# An antibody Fv against ribosomal protein bS6

The target is small ribosomal subunit protein bS6: MRHYEIVLLVHPDQSEQVPAMLERYKTLVTAANGKVHRVEDWGRFQLAYMINKLAKAHYLCLNIECSKETLAEIETGFRFNDAVLRHLTVKRDKAETGPSAVMKRVEKEEARKSSQQETAA

The starting Fv, with its heavy chain (HC) and light chain (LC) each numbered sequentially: VH: QVQLVQSGAEVKKPGASVKVSCKASGYTFPFYLSHWVRQAPGQGLEWMGYIIIHLGETKYNEKFKGKATMTSDTSASTAYMELSSLRSDDTAVYYCARASLMRSLPEYWGQGTTVTVSS VL: DIVMTQSPSTLSASVGDRVTITCKASQSISSYLAWYQQKPGKAPKLLISDASSLQSGVPSRFSGSGSGTEFTLTISSLQPDDFATYFCQQDYNGRWTFGQGTKLEIK

Predicted structure:
Amino acid sequence: MRHYEIVLLVHPDQSEQVPAMLERYKTLVTAANGKVHRVEDWGRFQLAYMINKLAKAHYLCLNIECSKETLAEIETGFRFNDAVLRHLTVKRDKAETGPSAVMKRVEKEEARKSSQQETAA
Amino acid sequence: QVQLVQSGAEVKKPGASVKVSCKASGYTFPFYLSHWVRQAPGQGLEWMGYIIIHLGETKYNEKFKGKATMTSDTSASTAYMELSSLRSDDTAVYYCARASLMRSLPEYWGQGTTVTVSS
Amino acid sequence: DIVMTQSPSTLSASVGDRVTITCKASQSISSYLAWYQQKPGKAPKLLISDASSLQSGVPSRFSGSGSGTEFTLTISSLQPDDFATYFCQQDYNGRWTFGQGTKLEIK
Repeated sequence: MRHYEIVLLVHPDQSEQVPAMLERYKTLVTAANGKVHRVEDWGRFQLAYMINKLAKAHYLCLNIECSKETLAEIETGFRFNDAVLRHLTVKRDKAETGPSAVMKRVEKEEARKSSQQETAA
Repeated sequence: QVQLVQSGAEVKKPGASVKVSCKASGYTFPFYLSHWVRQAPGQGLEWMGYIIIHLGETKYNEKFKGKATMTSDTSASTAYMELSSLRSDDTAVYYCARASLMRSLPEYWGQGTTVTVSS
Repeated sequence: DIVMTQSPSTLSASVGDRVTITCKASQSISSYLAWYQQKPGKAPKLLISDASSLQSGVPSRFSGSGSGTEFTLTISSLQPDDFATYFCQQDYNGRWTFGQGTKLEIK
């Protein structure tokens, strides 16, 4: 069993399918006696350059513990899912369970927007 | 905190080559564009191109095609730029900068690497 | 390539002055413009992204405005630490281009 971090870029018009997509990947991991340590939904973000003529993507970050064989099965699923624009898998030394630096930034921005809305009201 | 640390200053003769490195310390999220920017003495900033560290995808300023070759080592979180067939007008400070493919995330700059080309 | 033209090339001012530097793009870049400060021997420092978004740790006397083809950087009350060279930079399509720079000198 190894620790992996997977960042997914999902087609921005497929955001409604994200919960089902994540459940499929979590099931593959747990069915093979792996663990899902963290799942973050970073939301839709503007891209620095276009991917498949799209200016935005929906970002997800999964931190899982699984075998190389289970990872390969998950990654094969990415290749056959038209909603997945890009993925990147990075091996980690340990389980990542607390909020990522990206997620902390997303949470700060959401809090700032809520404060601005309350002030404007 | 993310820091970009570049390799040290280089003195080269015309016709030689040089390879500059740029390594991130601390955690970096995937899909960074690693930009290279040069600044000749007393001059402005000139964009040379980028490489996406984890994908190896590159884009070059046409001016530097054939002069610069950008590569990466994702396991070391390091970008490289090799300059070939050096001339005296390649004398400059070479900066790396990392910007996220996701807009509005923090941008980081290296300290610069001085390359001096003299006879 | 998108050409970025700054004005003025050199600006002389005194502590406490309000200064404005302008940057023009050769085509619309929406709001994808950054402003940098650079001091001799140092890497450029990002001040403002997306035309008007102030970076963390940058004093509030710095502000940016504009969209499309015309952009401004304003320093509302100049401090001794602000004497430096300033660059605009577009990031519209992943290809960076920089203005030629504006040197801000003490009068």

All structures and effects described here are computed, from assessments of predicted interfaces, and none is measured.

## HC CDR2 and CDR3

The thing to know about glutamate in place of HC Ile52, in CDR2, is that it is predicted to strengthen binding. Isoleucine rests against target Tyr49, whereas glutamate finds no lasting partner, and HC Glu57 loses its hydrogen bond to that tyrosine. These contacts do not explain the gain. Glu52 joins the parent sequence, the best so far, on which each new design is built and judged.

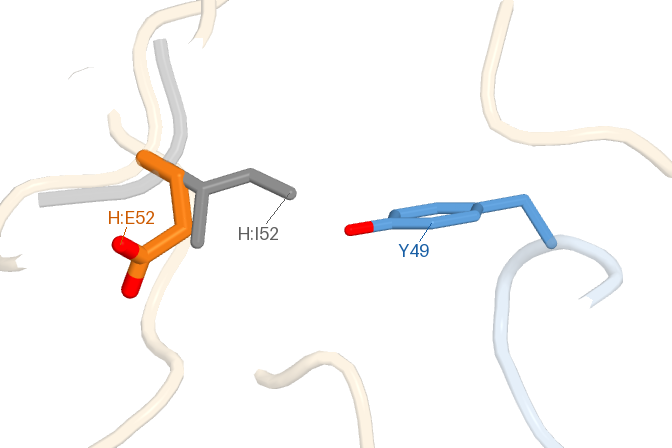
Glutamate (new, orange) in place of HC Ile52 (old, gray), with target Tyr49 in blue. In every panel, a dashed line is a polar contact in that particular model; the text goes by what most predictions agree on, which may be fewer bonds.

Applied together, asparagine in place of HC His54 and threonine in place of HC Leu101 are predicted to be highly detrimental. In the parent, His54 in CDR2 meets target Leu88, while Leu101 in CDR3 lies along target Leu47, Ala48 and Tyr49, pairing its backbone with that of Ala48. Smaller polar residues may cover these surfaces poorly, but the design cannot be placed reliably, and neither mutation can be singled out.

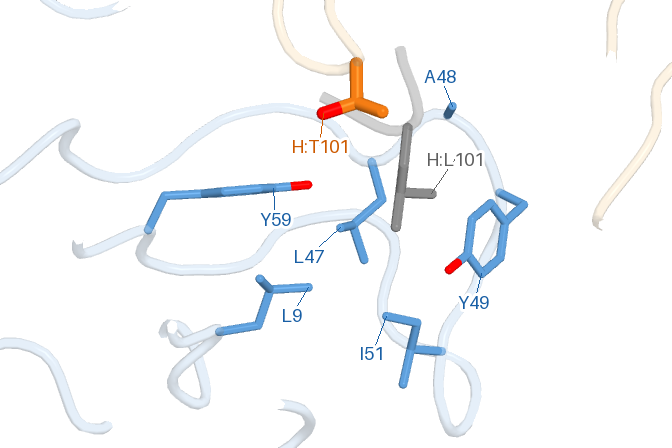
Threonine in place of HC Leu101, with target Leu9, Leu47, Ala48, Tyr49, Ile51 and Tyr59.

The expected effect of lysine in place of HC Arg103, in CDR3, is a large loss of affinity. Arginine runs along target Gln46, Leu47 and Ala48, hydrogen bonding to their backbone. Lysine keeps the charge but gives no dependable pose, suggesting that arginine's flat, donor-rich guanidinium group matters.

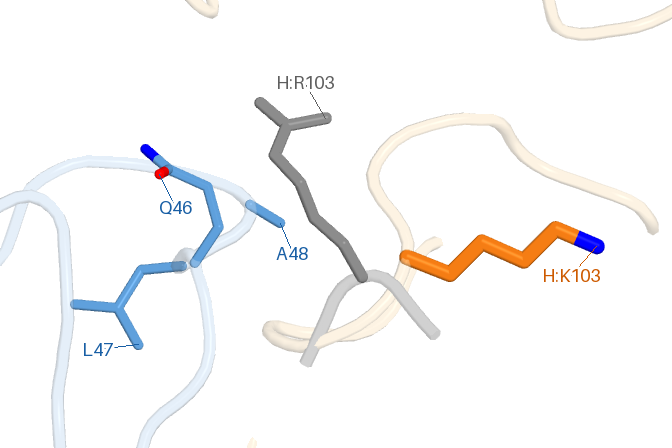
Lysine in place of HC Arg103, with target Gln46, Leu47 and Ala48.

With threonine in place of HC Leu101 and lysine in place of HC Arg103, predicted affinity falls steeply. Both original residues hold the target loop around Ala48, and the new arrangement is uncertain. Since lysine alone is so costly, this says little about threonine.

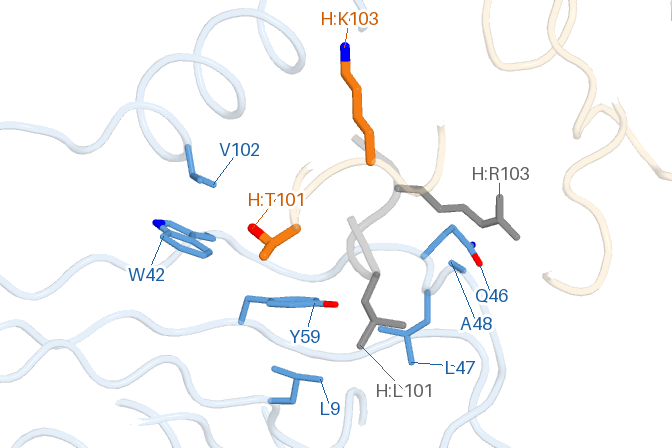
Threonine and lysine in place of HC Leu101 and Arg103, overlaid on the parent pose, with target residues including Gln46, Leu47 and Ala48.

For leucine in place of HC Ala99, the model expects binding to fall. This CDR3 alanine has no persistent target contact, and leucine only grazes target Ala48. The added bulk may disturb the loop while burying little of the target.

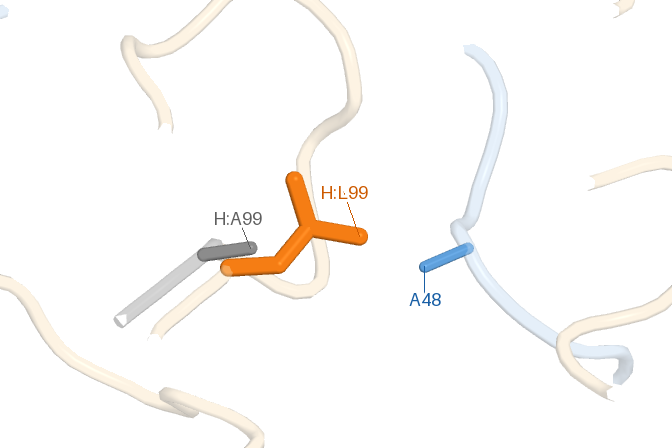
Leucine in place of HC Ala99, with target Ala48.

## The target's strands and the Ala48 loop

Per the model, serine in place of HC Phe31 moves binding sharply downward. This CDR1 ring covers Val7, Leu9, His87 and Leu88 on the target's strands. A small hydroxyl side chain probably cannot bury that largely hydrophobic patch, although the resulting pose is too uncertain to inspect.

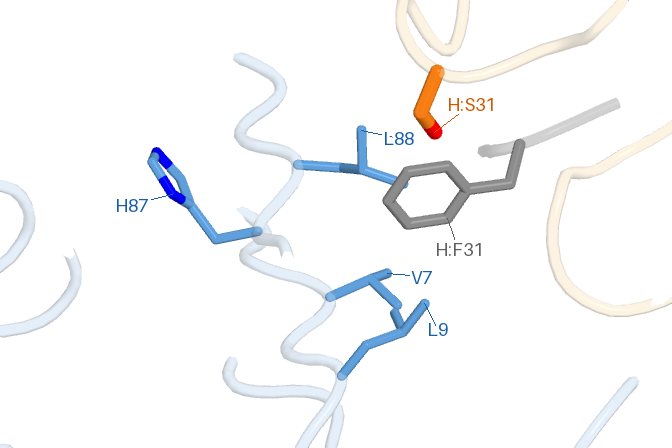
Serine in place of HC Phe31, with target Val7, Leu9, His87 and Leu88.

Phenylalanine in place of HC Leu55, together with lysine in place of HC Arg103, weakens the predicted interaction. In the parent, Leu55 in CDR2 just brushes target Arg86 and Leu88, while Arg103 bonds to the target backbone from Gln46 to Ala48. The loss is milder than with lysine alone, so phenylalanine may compensate somewhat, but no trustworthy pose shows how.

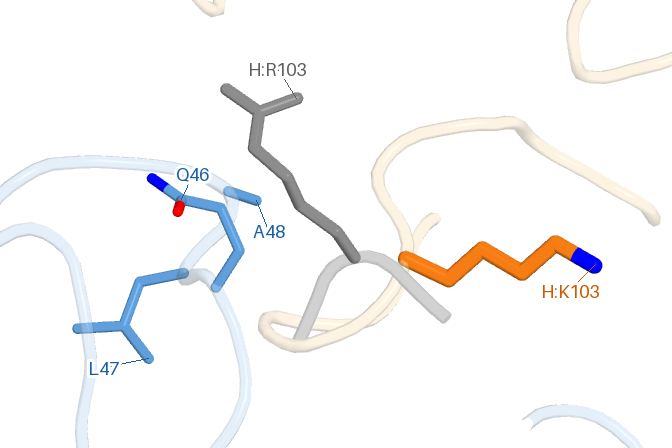
Lysine in place of HC Arg103, beside target Gln46, Leu47 and Ala48.

Applied to this binder, valine in place of HC Tyr50 and glycine in place of LC Ser53, each in its chain's CDR2, are predicted to benefit binding. Valine gives up the tyrosine's contact with target Tyr49, and LC position 53 has no stable target contact before or after. Elsewhere, HC Pro30 gains contact with target Trp42, hinting at an indirect effect that cannot be assigned to either mutation. Both join HC Glu52 in the parent sequence.

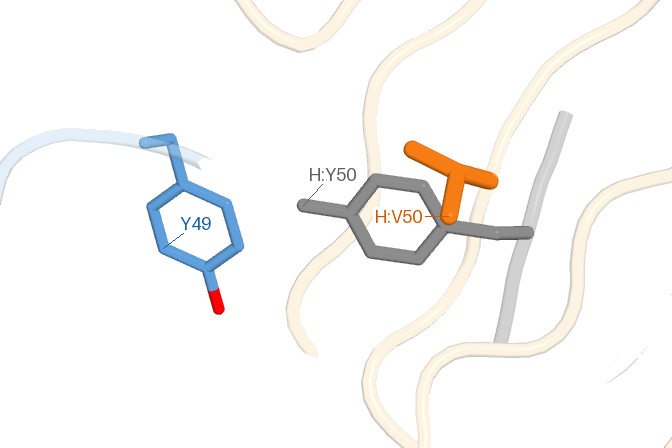
Valine in place of HC Tyr50, with target Tyr49.

## Around the CDR3 loops

The computed effect of phenylalanine in place of HC Leu105 is detrimental. Leucine lightly touches target Val102 and Arg105, while the ring makes no consistent contact. Nearby HC Arg103 also loses its packing against target Leu47 and Ala48 and its hydrogen bond to the Ala48 backbone, so the cost may come from unsettling a neighbor.

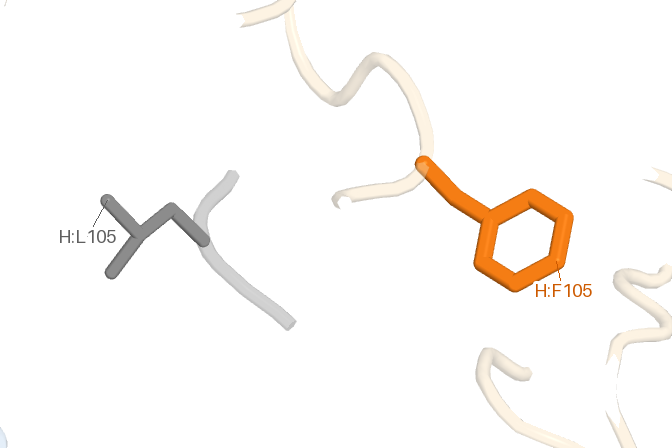
Phenylalanine in place of HC Leu105, with the parent overlaid on the new pose and no target residue near enough to draw.

With tryptophan in place of HC Met102 and methionine in place of HC Arg103, modelled affinity drops greatly. Met102 nestles among target Trp42, Phe45 and Tyr59, where a rigid indole may not fit. Methionine at 103, meanwhile, cannot offer arginine's side-chain hydrogen bonds to target Leu47 and Ala48. Either could be responsible, and the binding geometry is unresolved.

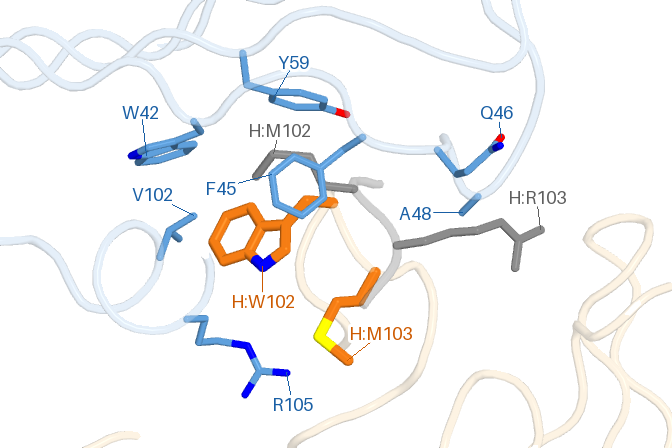
Tryptophan and methionine in place of HC Met102 and Arg103, overlaid on the parent pose, with target residues including Trp42, Phe45, Gln46 and Tyr59.

For valine in place of HC Glu52 and histidine in place of LC Asn93, in CDR3, the model expects binding to fall a long way. In the parent, Glu52 only skims target Tyr49, and Asn93 target Ala48. The design has no reliable pose, and such faint contacts do not account for the loss.

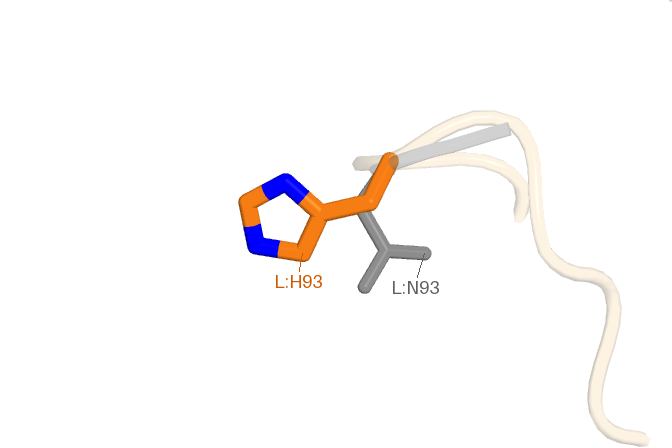
Histidine in place of LC Asn93, overlaid on the parent pose, with no target residue near enough to draw.

## The target from Arg86 to Arg92

Per the model, tyrosine in place of HC Leu55 moves binding strongly upward. Tyrosine keeps the leucine's packing against target Arg86 and adds a hydrogen bond to the backbone of target His87. A ring tipped with a hydroxyl plausibly suits this site because it can do both jobs.

HC CDR1 shifts too. HC Thr28 and Pro30 settle against target Val90, and Thr28 hydrogen bonds to target Arg92. In exchange, HC Phe29 leaves target Val102, and Pro30 leaves target Val7 and Trp42. Tyr55 is carried into the parent sequence.

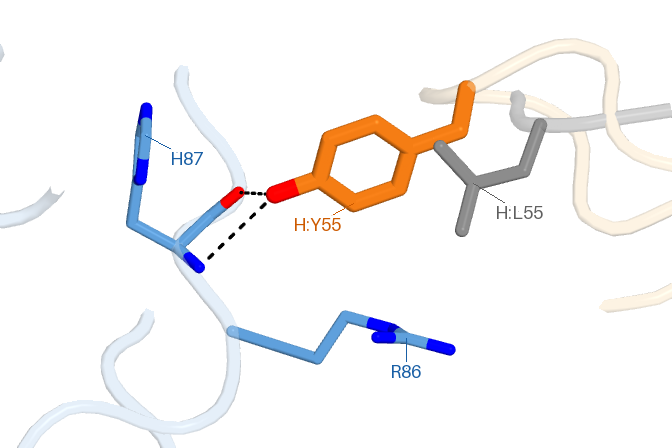
Tyrosine in place of HC Leu55, with target Arg86 and His87.

The thing to know about tryptophan in place of HC Pro30 is that it greatly weakens the predicted interaction. The position trades target Val90 for Val7, HC Thr28 loses target Val90 and Arg92, and HC Phe31 exchanges target Glu5 for Leu9. HC Leu33 and Lys59 gain contact with target Tyr49, but this apparently cannot repay the disturbance to CDR1.

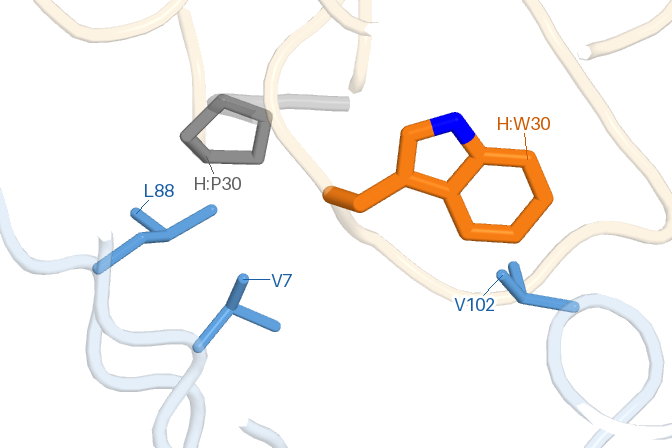
Tryptophan in place of HC Pro30, with the parent overlaid on the new pose beside target Val7, Leu88 and Val102.

Applied to the same parent, leucine in place of HC Pro30 is predicted to be very detrimental. Leucine meets target Trp42 and Val102 instead of Val90, and HC Phe31 gains target Leu9, Arg86 and His87 while losing Glu5. HC Thr28 again lets go of target Val90 and Arg92. These shared losses suggest that compact, rigid proline holds CDR1 in a favorable position.

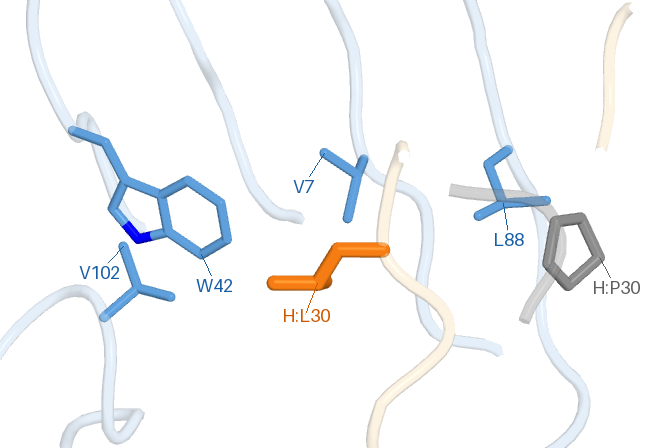
Leucine in place of HC Pro30, with the parent overlaid on the new pose beside target Val7, Trp42, Leu88 and Val102.

## The rim and center of the interface

The expected effect of leucine in place of LC Tyr32, in CDR1, is a large drop in affinity. Either residue scarcely reaches target Gln46, so local contacts explain little. Farther away, HC Thr28 loses target Val90 and Arg92, HC Pro30 moves from target Val90 back to Val7 and Trp42, and HC Phe29 regains target Val102. The tyrosine may help set how the whole Fv sits.

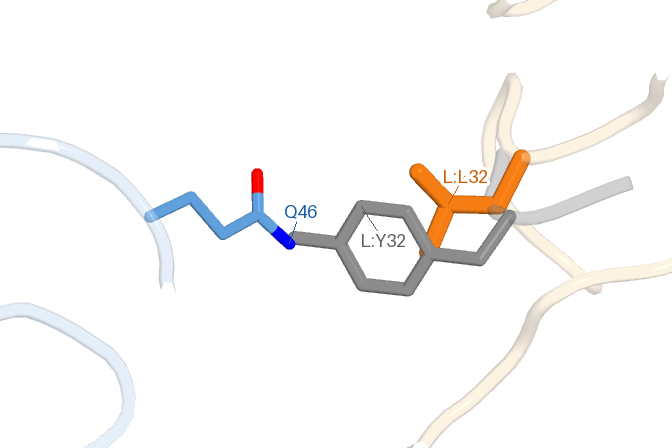
Leucine in place of LC Tyr32, with target Gln46.

With phenylalanine in place of HC Tyr55 and leucine in place of HC Met102, predicted affinity falls heavily. Phenylalanine lacks a hydroxyl for bonding to target His87, and branched leucine may fit less well than flexible methionine among target Trp42, Phe45, Tyr59 and Val102. The pose is uncertain, and the effects cannot be separated.

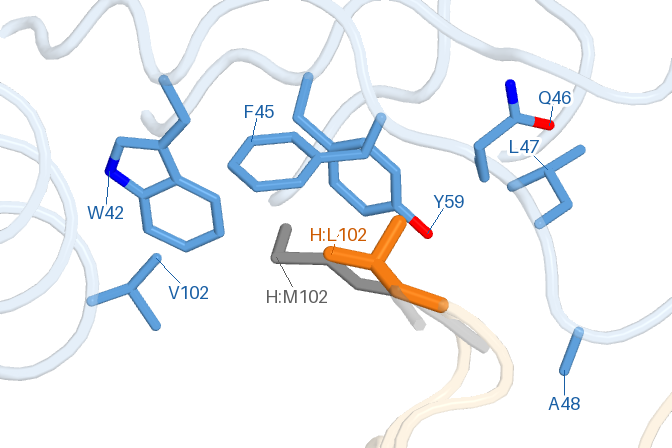
Leucine in place of HC Met102, overlaid on the parent pose, with target residues including Trp42, Phe45, Tyr59 and Val102.

For tryptophan in place of HC Thr28 and alanine in place of HC Arg103, the model expects much weaker binding. The first replaces a small partner of target Val90 and Arg92, and the second removes the side chain that bonds to target Leu47 and Ala48. No convincing pose emerges, and the earlier lysine result suggests that losing arginine could suffice.

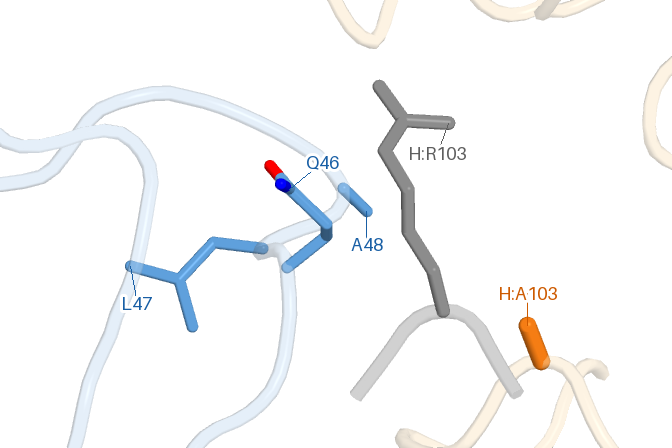
Alanine in place of HC Arg103, overlaid on the parent pose, with target Gln46, Leu47 and Ala48.

## The whole interface

The best design carries HC Val50, Glu52 and Tyr55 with LC Gly53. Its interface is confidently modelled, and it is predicted to bind far better than the starting Fv.

Its sequence: VH: QVQLVQSGAEVKKPGASVKVSCKASGYTFPFYLSHWVRQAPGQGLEWMGVIEIHYGETKYNEKFKGKATMTSDTSASTAYMELSSLRSDDTAVYYCARASLMRSLPEYWGQGTTVTVSS VL: DIVMTQSPSTLSASVGDRVTITCKASQSISSYLAWYQQKPGKAPKLLISDASGLQSGVPSRFSGSGSGTEFTLTISSLQPDDFATYFCQQDYNGRWTFGQGTKLEIK

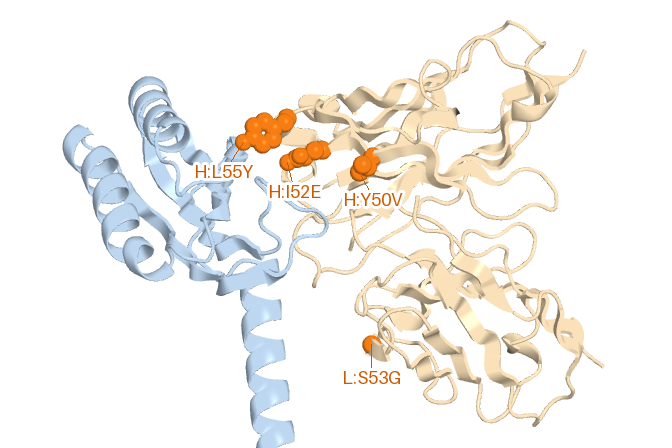
The final complex, with the target pale blue, the binder pale orange and the mutated side chains as orange spheres.

The predictions favor an HC CDR3 that combines hydrophobic packing with hydrogen bonds to the target backbone. That means arginine at HC 103 along target Gln46 to Ala48, and probably leucine at HC 101 against the same loop and flexible methionine at HC 102 among the target's aromatics, though those positions change only in paired mutations. LC Gly94 adds backbone pairing with target Ala48.

On the target's strands, they favor a hydrophobic ring at HC 31, proline at HC 30 and a hydrogen-bonding aromatic at HC 55. Polar partners complete this face: HC Thr28 bonds to target Arg92, and HC His54 to the backbone of target Thr89. HC Glu52, initially without a partner, ends up hydrogen bonded to target Tyr49 and in a salt bridge with target Arg86.

The predictions disfavor extra bulk at HC 30, 99 and 105, lysine as a stand-in for HC Arg103, and treating a lightly contacting residue such as LC Tyr32 as free to change.